The starting design, an 84-residue helical minibinder, was modelled against the strands and adjoining loops of a GNAT-family acetyltransferase from Bacillota. All structures and effects on binding described here were computed, not measured.

Target sequence: MEDNMESIHESKNKFYIGVNEDEPIGLLNYHIEKDNLVIEHVYVTKALRGQELGVKLVERAVTYARENKLKIISNCSYADKVLTENNVYQDVL

Starting binder sequence: SPDAITDEMQAAIDIMISAFYGYSLDEPPETWRRVSRLAEKLMEVESRRELAAVVREVSQNKVRSPRLEAQMQKFLRFMARVLN

Structure prediction before any mutation:
Amino acid sequence: MEDNMESIHESKNKFYIGVNEDEPIGLLNYHIEKDNLVIEHVYVTKALRGQELGVKLVERAVTYARENKLKIISNCSYADKVLTENNVYQDVL
Amino acid sequence: SPDAITDEMQAAIDIMISAFYGYSLDEPPETWRRVSRLAEKLMEVESRRELAAVVREVSQNKVRSPRLEAQMQKFLRFMARVLN
Repeated sequence: MEDNMESIHESKNKFYIGVNEDEPIGLLNYHIEKDNLVIEHVYVTKALRGQELGVKLVERAVTYARENKLKIISNCSYADKVLTENNVYQDVL
Repeated sequence: SPDAITDEMQAAIDIMISAFYGYSLDEPPETWRRVSRLAEKLMEVESRRELAAVVREVSQNKVRSPRLEAQMQKFLRFMARVLN
């Protein structure tokens, strides 16, 4: 039973949504290089797309970057679009 | 449709994509690139025929991560059952 499908959890090199890390409904994986948080992939289970879950995952990565004084480099076209279409993320770009 | 991806197949596809992305950084760079490409292919399947082709590619890949390997084997066993 899912208590809060919008809760974002942190694990090694990823943020994910869901109770089970092996079966997430959404995830963002990243690695740190020097002072950069490098986003590699964002994935949301097909049935749940269109509910802004990918945006929430990218926003969680932005929060992490701000807290750790990192800049974000995106190797994922979805994340790149989210980050560049809104000027509120300029501080981490 | 008899060639349509069922909800059960799509759920397995979602889990496999999530495993490829979620555990890929435990792999050497070449393997990481290969499994990311497989995830992209899985995202693009629209038929059982296309799915079967990607499943064959998955079966031809070896990985080092025990969690990724376990998810790959689970996926392959499931697909062997439902795509036949």

Binder helix 1 supplied most of the contacts, running from Q10 and D14, near target K46, to L25, beside target N13 and H31. Helix 2 flanked it at target E40, H41 and Y43, while helix 4 formed salt bridges with target D22 and E23. Each variant was built on, and compared with, the best design at that point, termed the current lead.

With M43L, predicted affinity diminished versus the current lead. In helix 2, leucine rested against target Y43 as methionine had, but binder D14 lost its hydrogen bond to the backbone of target K46. The shorter, branched side chain may have seated this end of the interface less well.

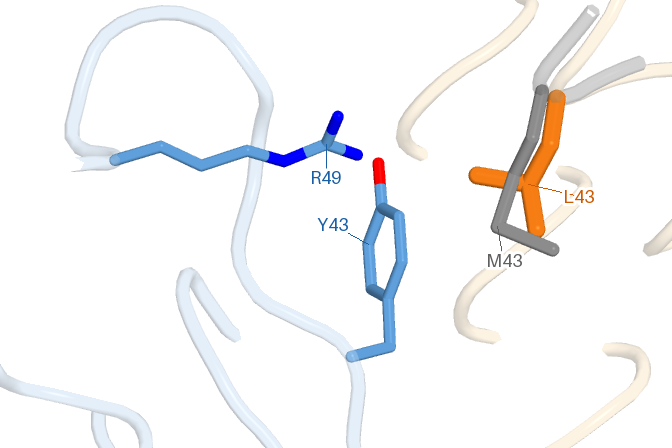
Binder swap M43L near target Y43 and R49, with the old side chain in gray, the new one in orange and target residues in blue. Here and below, any dashes link polar atoms that lie close in one sampled model; the description keeps to bonds found in a majority of the models.

The Y21H/G22S/Y23R variant was predicted to engage the target far less strongly than the current lead did. In helix 1, Y21 had lain against target H41 and Y43, the backbones of Y21 and G22 had hydrogen-bonded to target N29 and K14, respectively, and Y23 had bonded to target D22. The variant could not be placed reliably, leaving each swap's share unresolved.

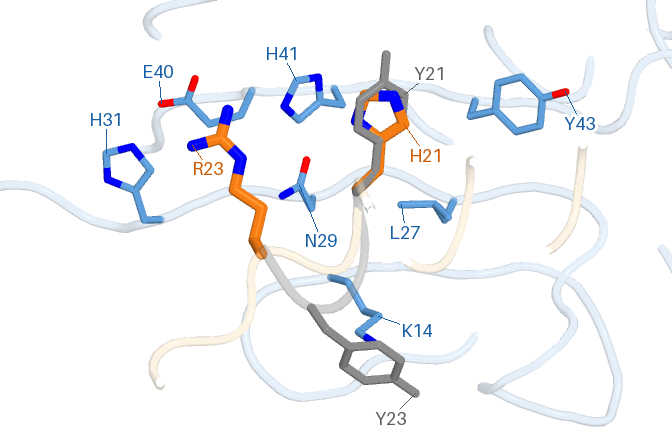
Y21H and Y23R overlaid on the earlier pose, near target K14, N29, H41 and Y43.

Our calculations indicated that I15Q was roughly neutral toward complex formation. Glutamine kept the contact that isoleucine had made from helix 1 to target E23 and added a hydrogen bond to the backbone of target P24. The cost of desolvating the amide may have offset that bond. The current lead was unchanged.

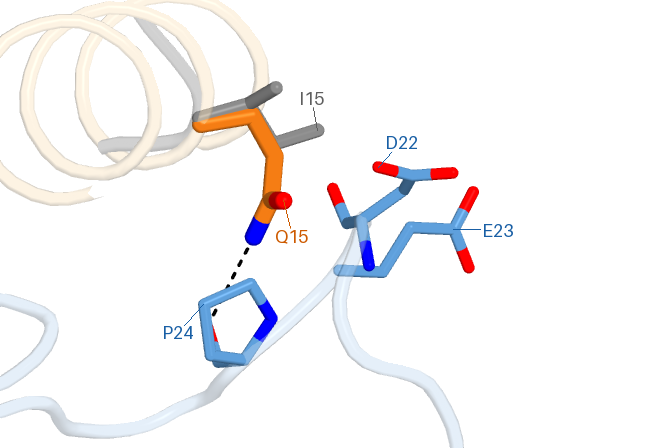
I15Q beside target D22, E23 and P24.

For G22Y/M43F/K74H, computed affinity fell far below that of the current lead, and no dependable binding mode emerged. The swaps enlarged the glycine bonded to target K14, put a rigid ring where methionine had met target Y43, and removed the lysine paired with target E23. Crowding at binder position 22 was plausible but was not tested alone.

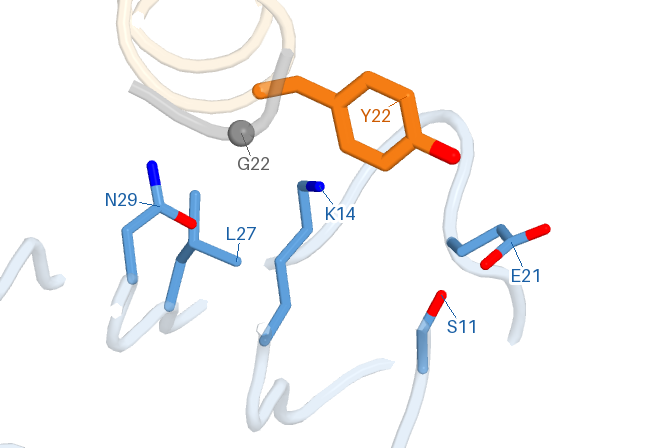
G22Y with target S11, K14, E21, L27 and N29.

The Y21L/D26S/M43H variant was expected to bind much more weakly than the current lead. Binder L21 preserved the tyrosine's contacts and also reached target L27, but S26 gave up a marginal contact with target K12, and H43 only grazed target Y43 and R49. Binder D14 lost its packing with target Y43 and its bond to T45, while binder L25 traded target H31 for N29. Looser packing around target Y43 may have contributed.

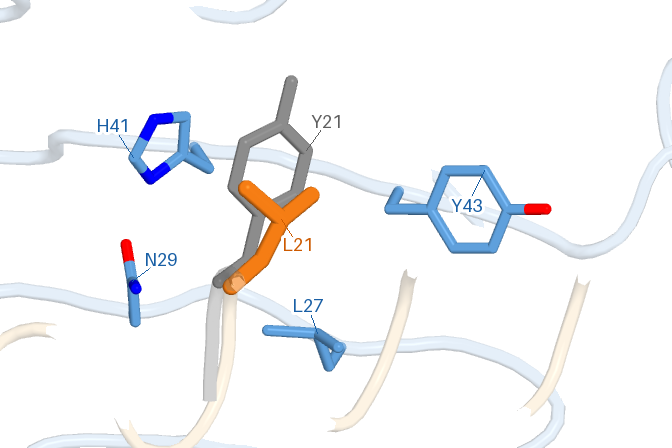
Y21L among target L27, N29, H41 and Y43.

The calculations indicated that I17Y/L25N/S36E strongly disfavored complex formation. Binder I17 had contacted target Y43, binder L25 had leaned on target N13 and H31, and binder S36 had hydrogen-bonded to target H41. The swaps added bulk, polarity and negative charge, respectively, but without a credible pose their effects could not be traced.

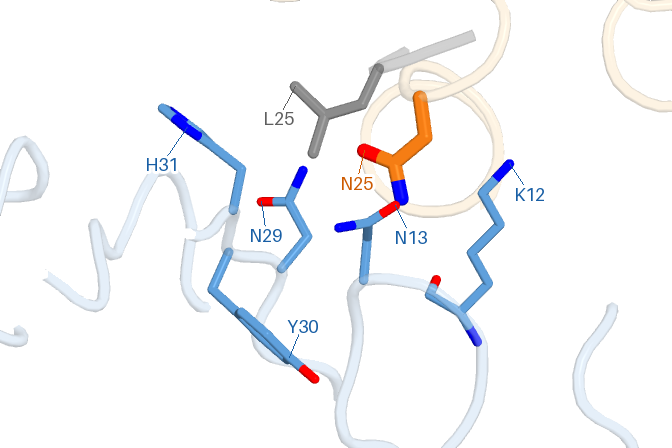
L25N superimposed on the earlier pose, near target N13, N29 and H31.

Predicted affinity dropped sharply from the current lead with G22A/Y23F/R67K. Although conservative, these swaps added a methyl group where glycine had bonded to target K14, removed the tyrosine hydroxyl near target D22, and shortened the basic residue paired with that aspartate. The variant's placement was uncertain, suggesting that at least one of these details mattered.

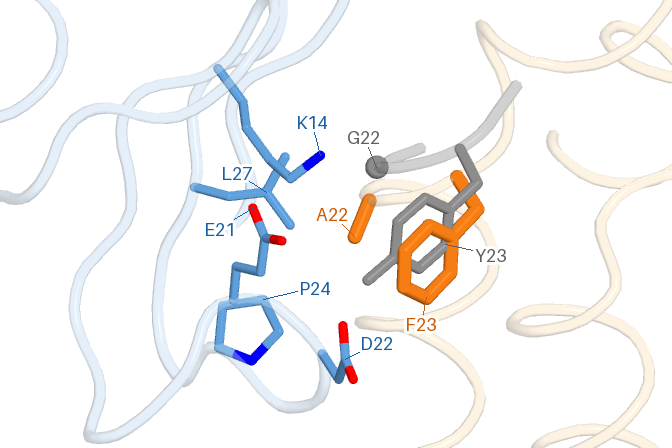
G22A and Y23F with target K14, E21, D22, P24 and L27.

In the model, the D14Y/Y23Q/M43N variant engaged the target far less strongly than the current lead did and found no well-defined position. The compact binder D14 had hydrogen-bonded to target Y43, T45 and the K46 backbone, a network that tyrosine probably could not reproduce. The accompanying swaps also altered the partners of target D22 and Y43, so the cause remained open.

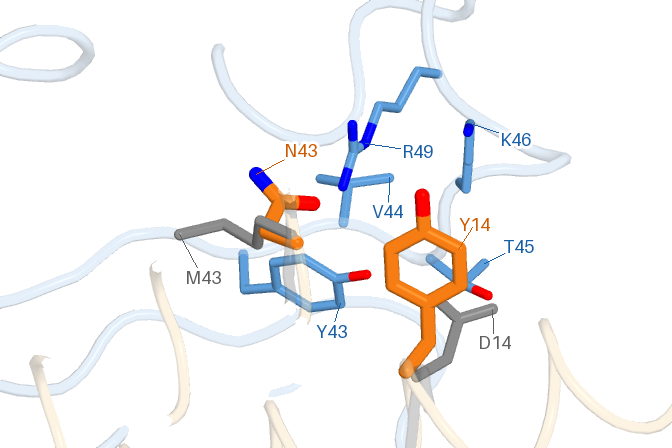
D14Y and M43N overlaid on the earlier pose, near target Y43, T45 and K46.

By our calculations, S36E/R67Y/K74H heavily disfavored complex formation. Helix 4 lost the basic residues that had paired with target D22 and E23, and glutamate replaced the small serine beside target H41. No reliable complex was obtained, but a more negative binder would plausibly suit this acidic target less well.

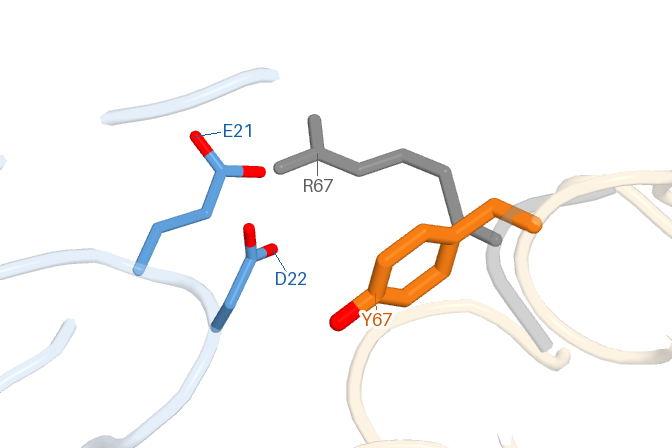
R67Y beside target E21 and D22.

With Q10E/D14N/Q71R, computed affinity diminished versus the current lead, and the pose shifted. Binder E10 left target K46 for contact with Y43 and a salt bridge to R49, while binder R71 turned a glancing contact with target D22 into a salt bridge. Binder N14 still touched target Y43 but hydrogen-bonded to H41 in place of Y43, T45 and K46. Binder I15, I17 and S18 also changed partners. The new charge pairs apparently did not compensate for the rearrangement.

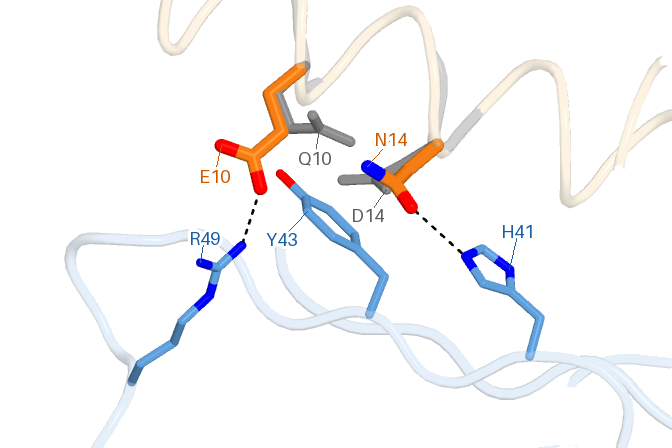
D14N and Q10E near target H41, Y43 and R49, with the old binder laid onto the new pose.

The D14Q/L25S/M43K variant was predicted to bind far less strongly than the current lead. It lengthened and neutralized the aspartate at target T45 and K46, shrank the leucine at target N13 and H31, and introduced a charge beside target Y43. Any of these could have hurt, and the modelled complex was too uncertain to distinguish them.

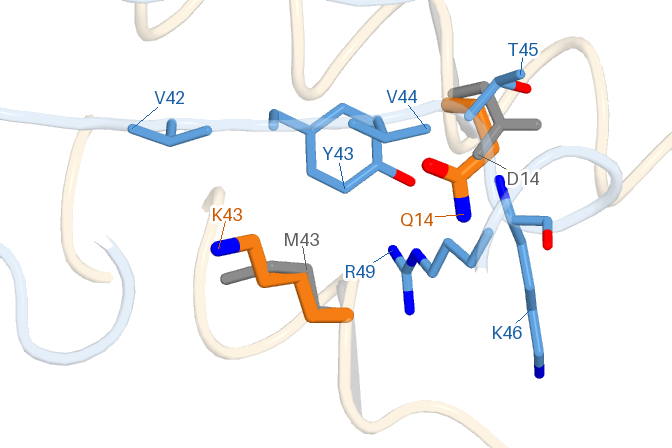
D14Q and M43K superimposed on the earlier pose, near target Y43, T45, K46 and R49.

Our calculations indicated that I15Q/W32R/S36V favored complex formation, and all three swaps were carried forward as the current lead. Binder Q15 again bonded to the backbone of target P24. In helix 2, R32 made no stable contact where tryptophan had met target E40, and V36 replaced serine's hydrogen bond to target H41 with nonpolar packing. Binder Y23 gained contact with target E21, and binder S24 a hydrogen bond to target N29. Because I15Q alone had been neutral, the gain probably involved one or both helix 2 swaps.

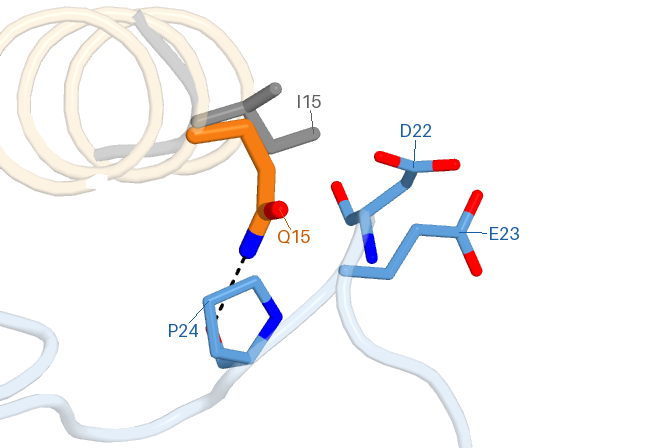
I15Q in the triple variant, beside target D22, E23 and P24.

For Y21N, predicted affinity was greatly diminished versus the current lead, and the binder had no trustworthy placement. Asparagine could in principle have kept the backbone bond to target N29, so the likelier cause was the loss of a large hydrophobic surface against target H41 and Y43. Leucine had retained those contacts earlier, albeit in a poorly ranked variant.

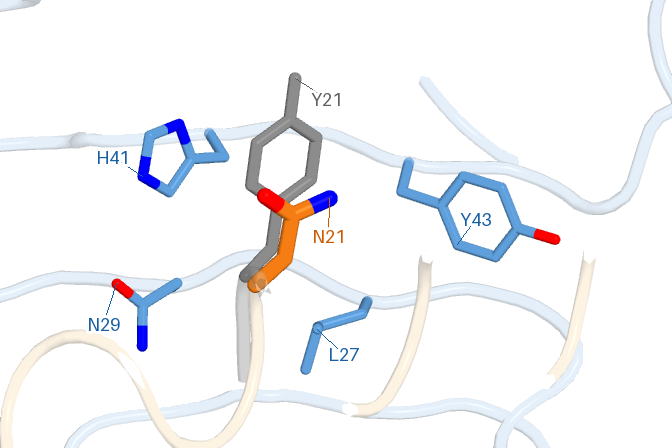
Y21N among target L27, N29, H41 and Y43.

The D14T/Q15V/S24T variant was computed to engage the target much less strongly than the current lead did, with no settled pose. The replaced residues had all made hydrogen bonds: D14 to target Y43 and K46, Q15 to target P24, and S24 to target N29. The β-branched replacements may have disrupted these bonds or destabilized helix 1.

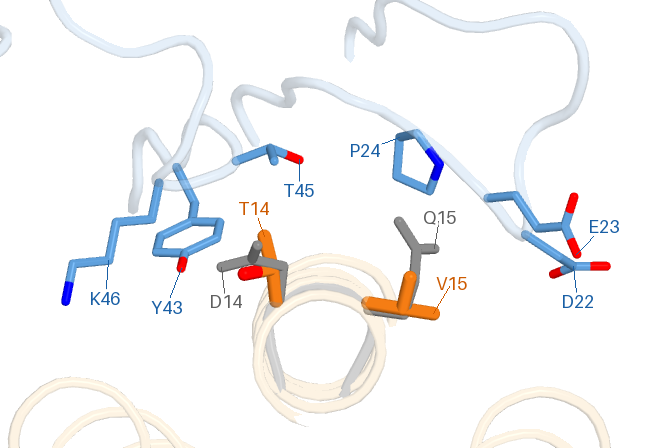
D14T and Q15V overlaid on the earlier pose, near target P24, Y43, T45 and K46.

According to the calculations, S18L favored complex formation, and it joined the current lead. From helix 1, serine had met only target P24, whereas leucine extended across target P24, I25, G26, L27 and Y43, probably filling an underpacked hydrophobic patch. Binder Q71 gained a hydrogen bond to the backbone of target D22, while binder Q15 and K74 lost their contacts with target E23.

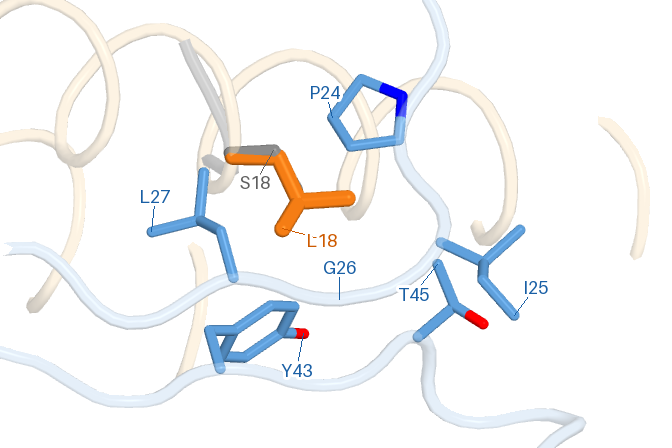
S18L with target P24, I25, G26, L27, Y43 and T45.

With Q15K, predicted affinity stayed close to that of the current lead, and the swap was not kept. Lysine lost the hydrogen bond to the backbone of target P24 and made no lasting contact of its own, again suggesting that this bond contributed little.

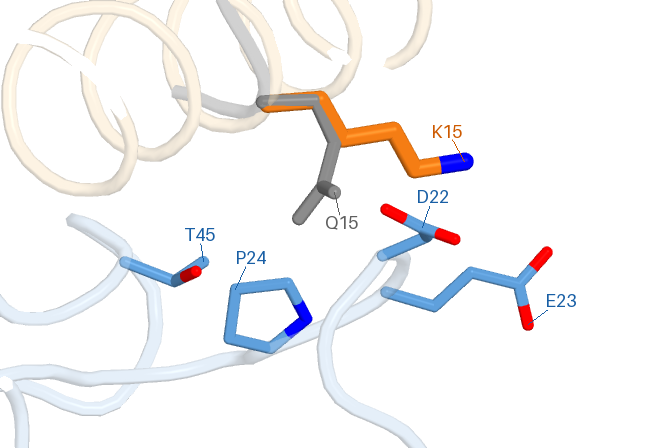
Q15K beside target D22, E23, P24 and T45.

The best design overall carried I15Q/S18L/W32R/S36V. Its interface was modelled with confidence, and its predicted binding was far better than that of the start.

Final binder sequence: SPDAITDEMQAAIDQMILAFYGYSLDEPPETRRRVVRLAEKLMEVESRRELAAVVREVSQNKVRSPRLEAQMQKFLRFMARVLN

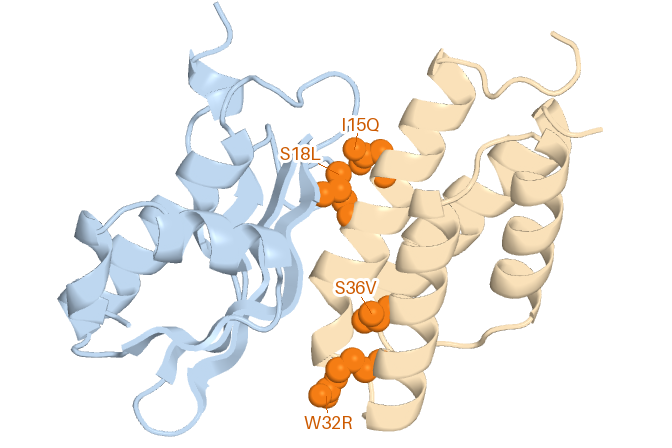
The whole final complex, with the target in pale blue, the binder in pale orange and side chains that differ from the start as orange spheres.

Taken together, the predictions favored a binder whose helix 1 laid hydrophobic side chains across the target's strands: leucine at position 18 over target P24 to L27 and Y43, and tyrosine at 21 against target H41 and Y43. In helix 2, methionine was preferred to leucine at 43. Single swaps supported these three preferences, and showed that position 15 tolerated isoleucine, glutamine or lysine.

Less directly, combined swaps favored aspartate at binder position 14 for hydrogen bonds to target Y43 and K46, glycine at 22, tyrosine at 23, leucine at 25, and valine at 36 together with arginine at 32. Binder R67 stayed by the target's acidic loop, finally pairing with E21, whereas the salt bridge from binder K74 appeared dispensable. The predictions argued against a small polar residue at binder position 18 or 21, and against combinations that replaced D14, altered G22 or Y23, or stripped positive charge from helix 4.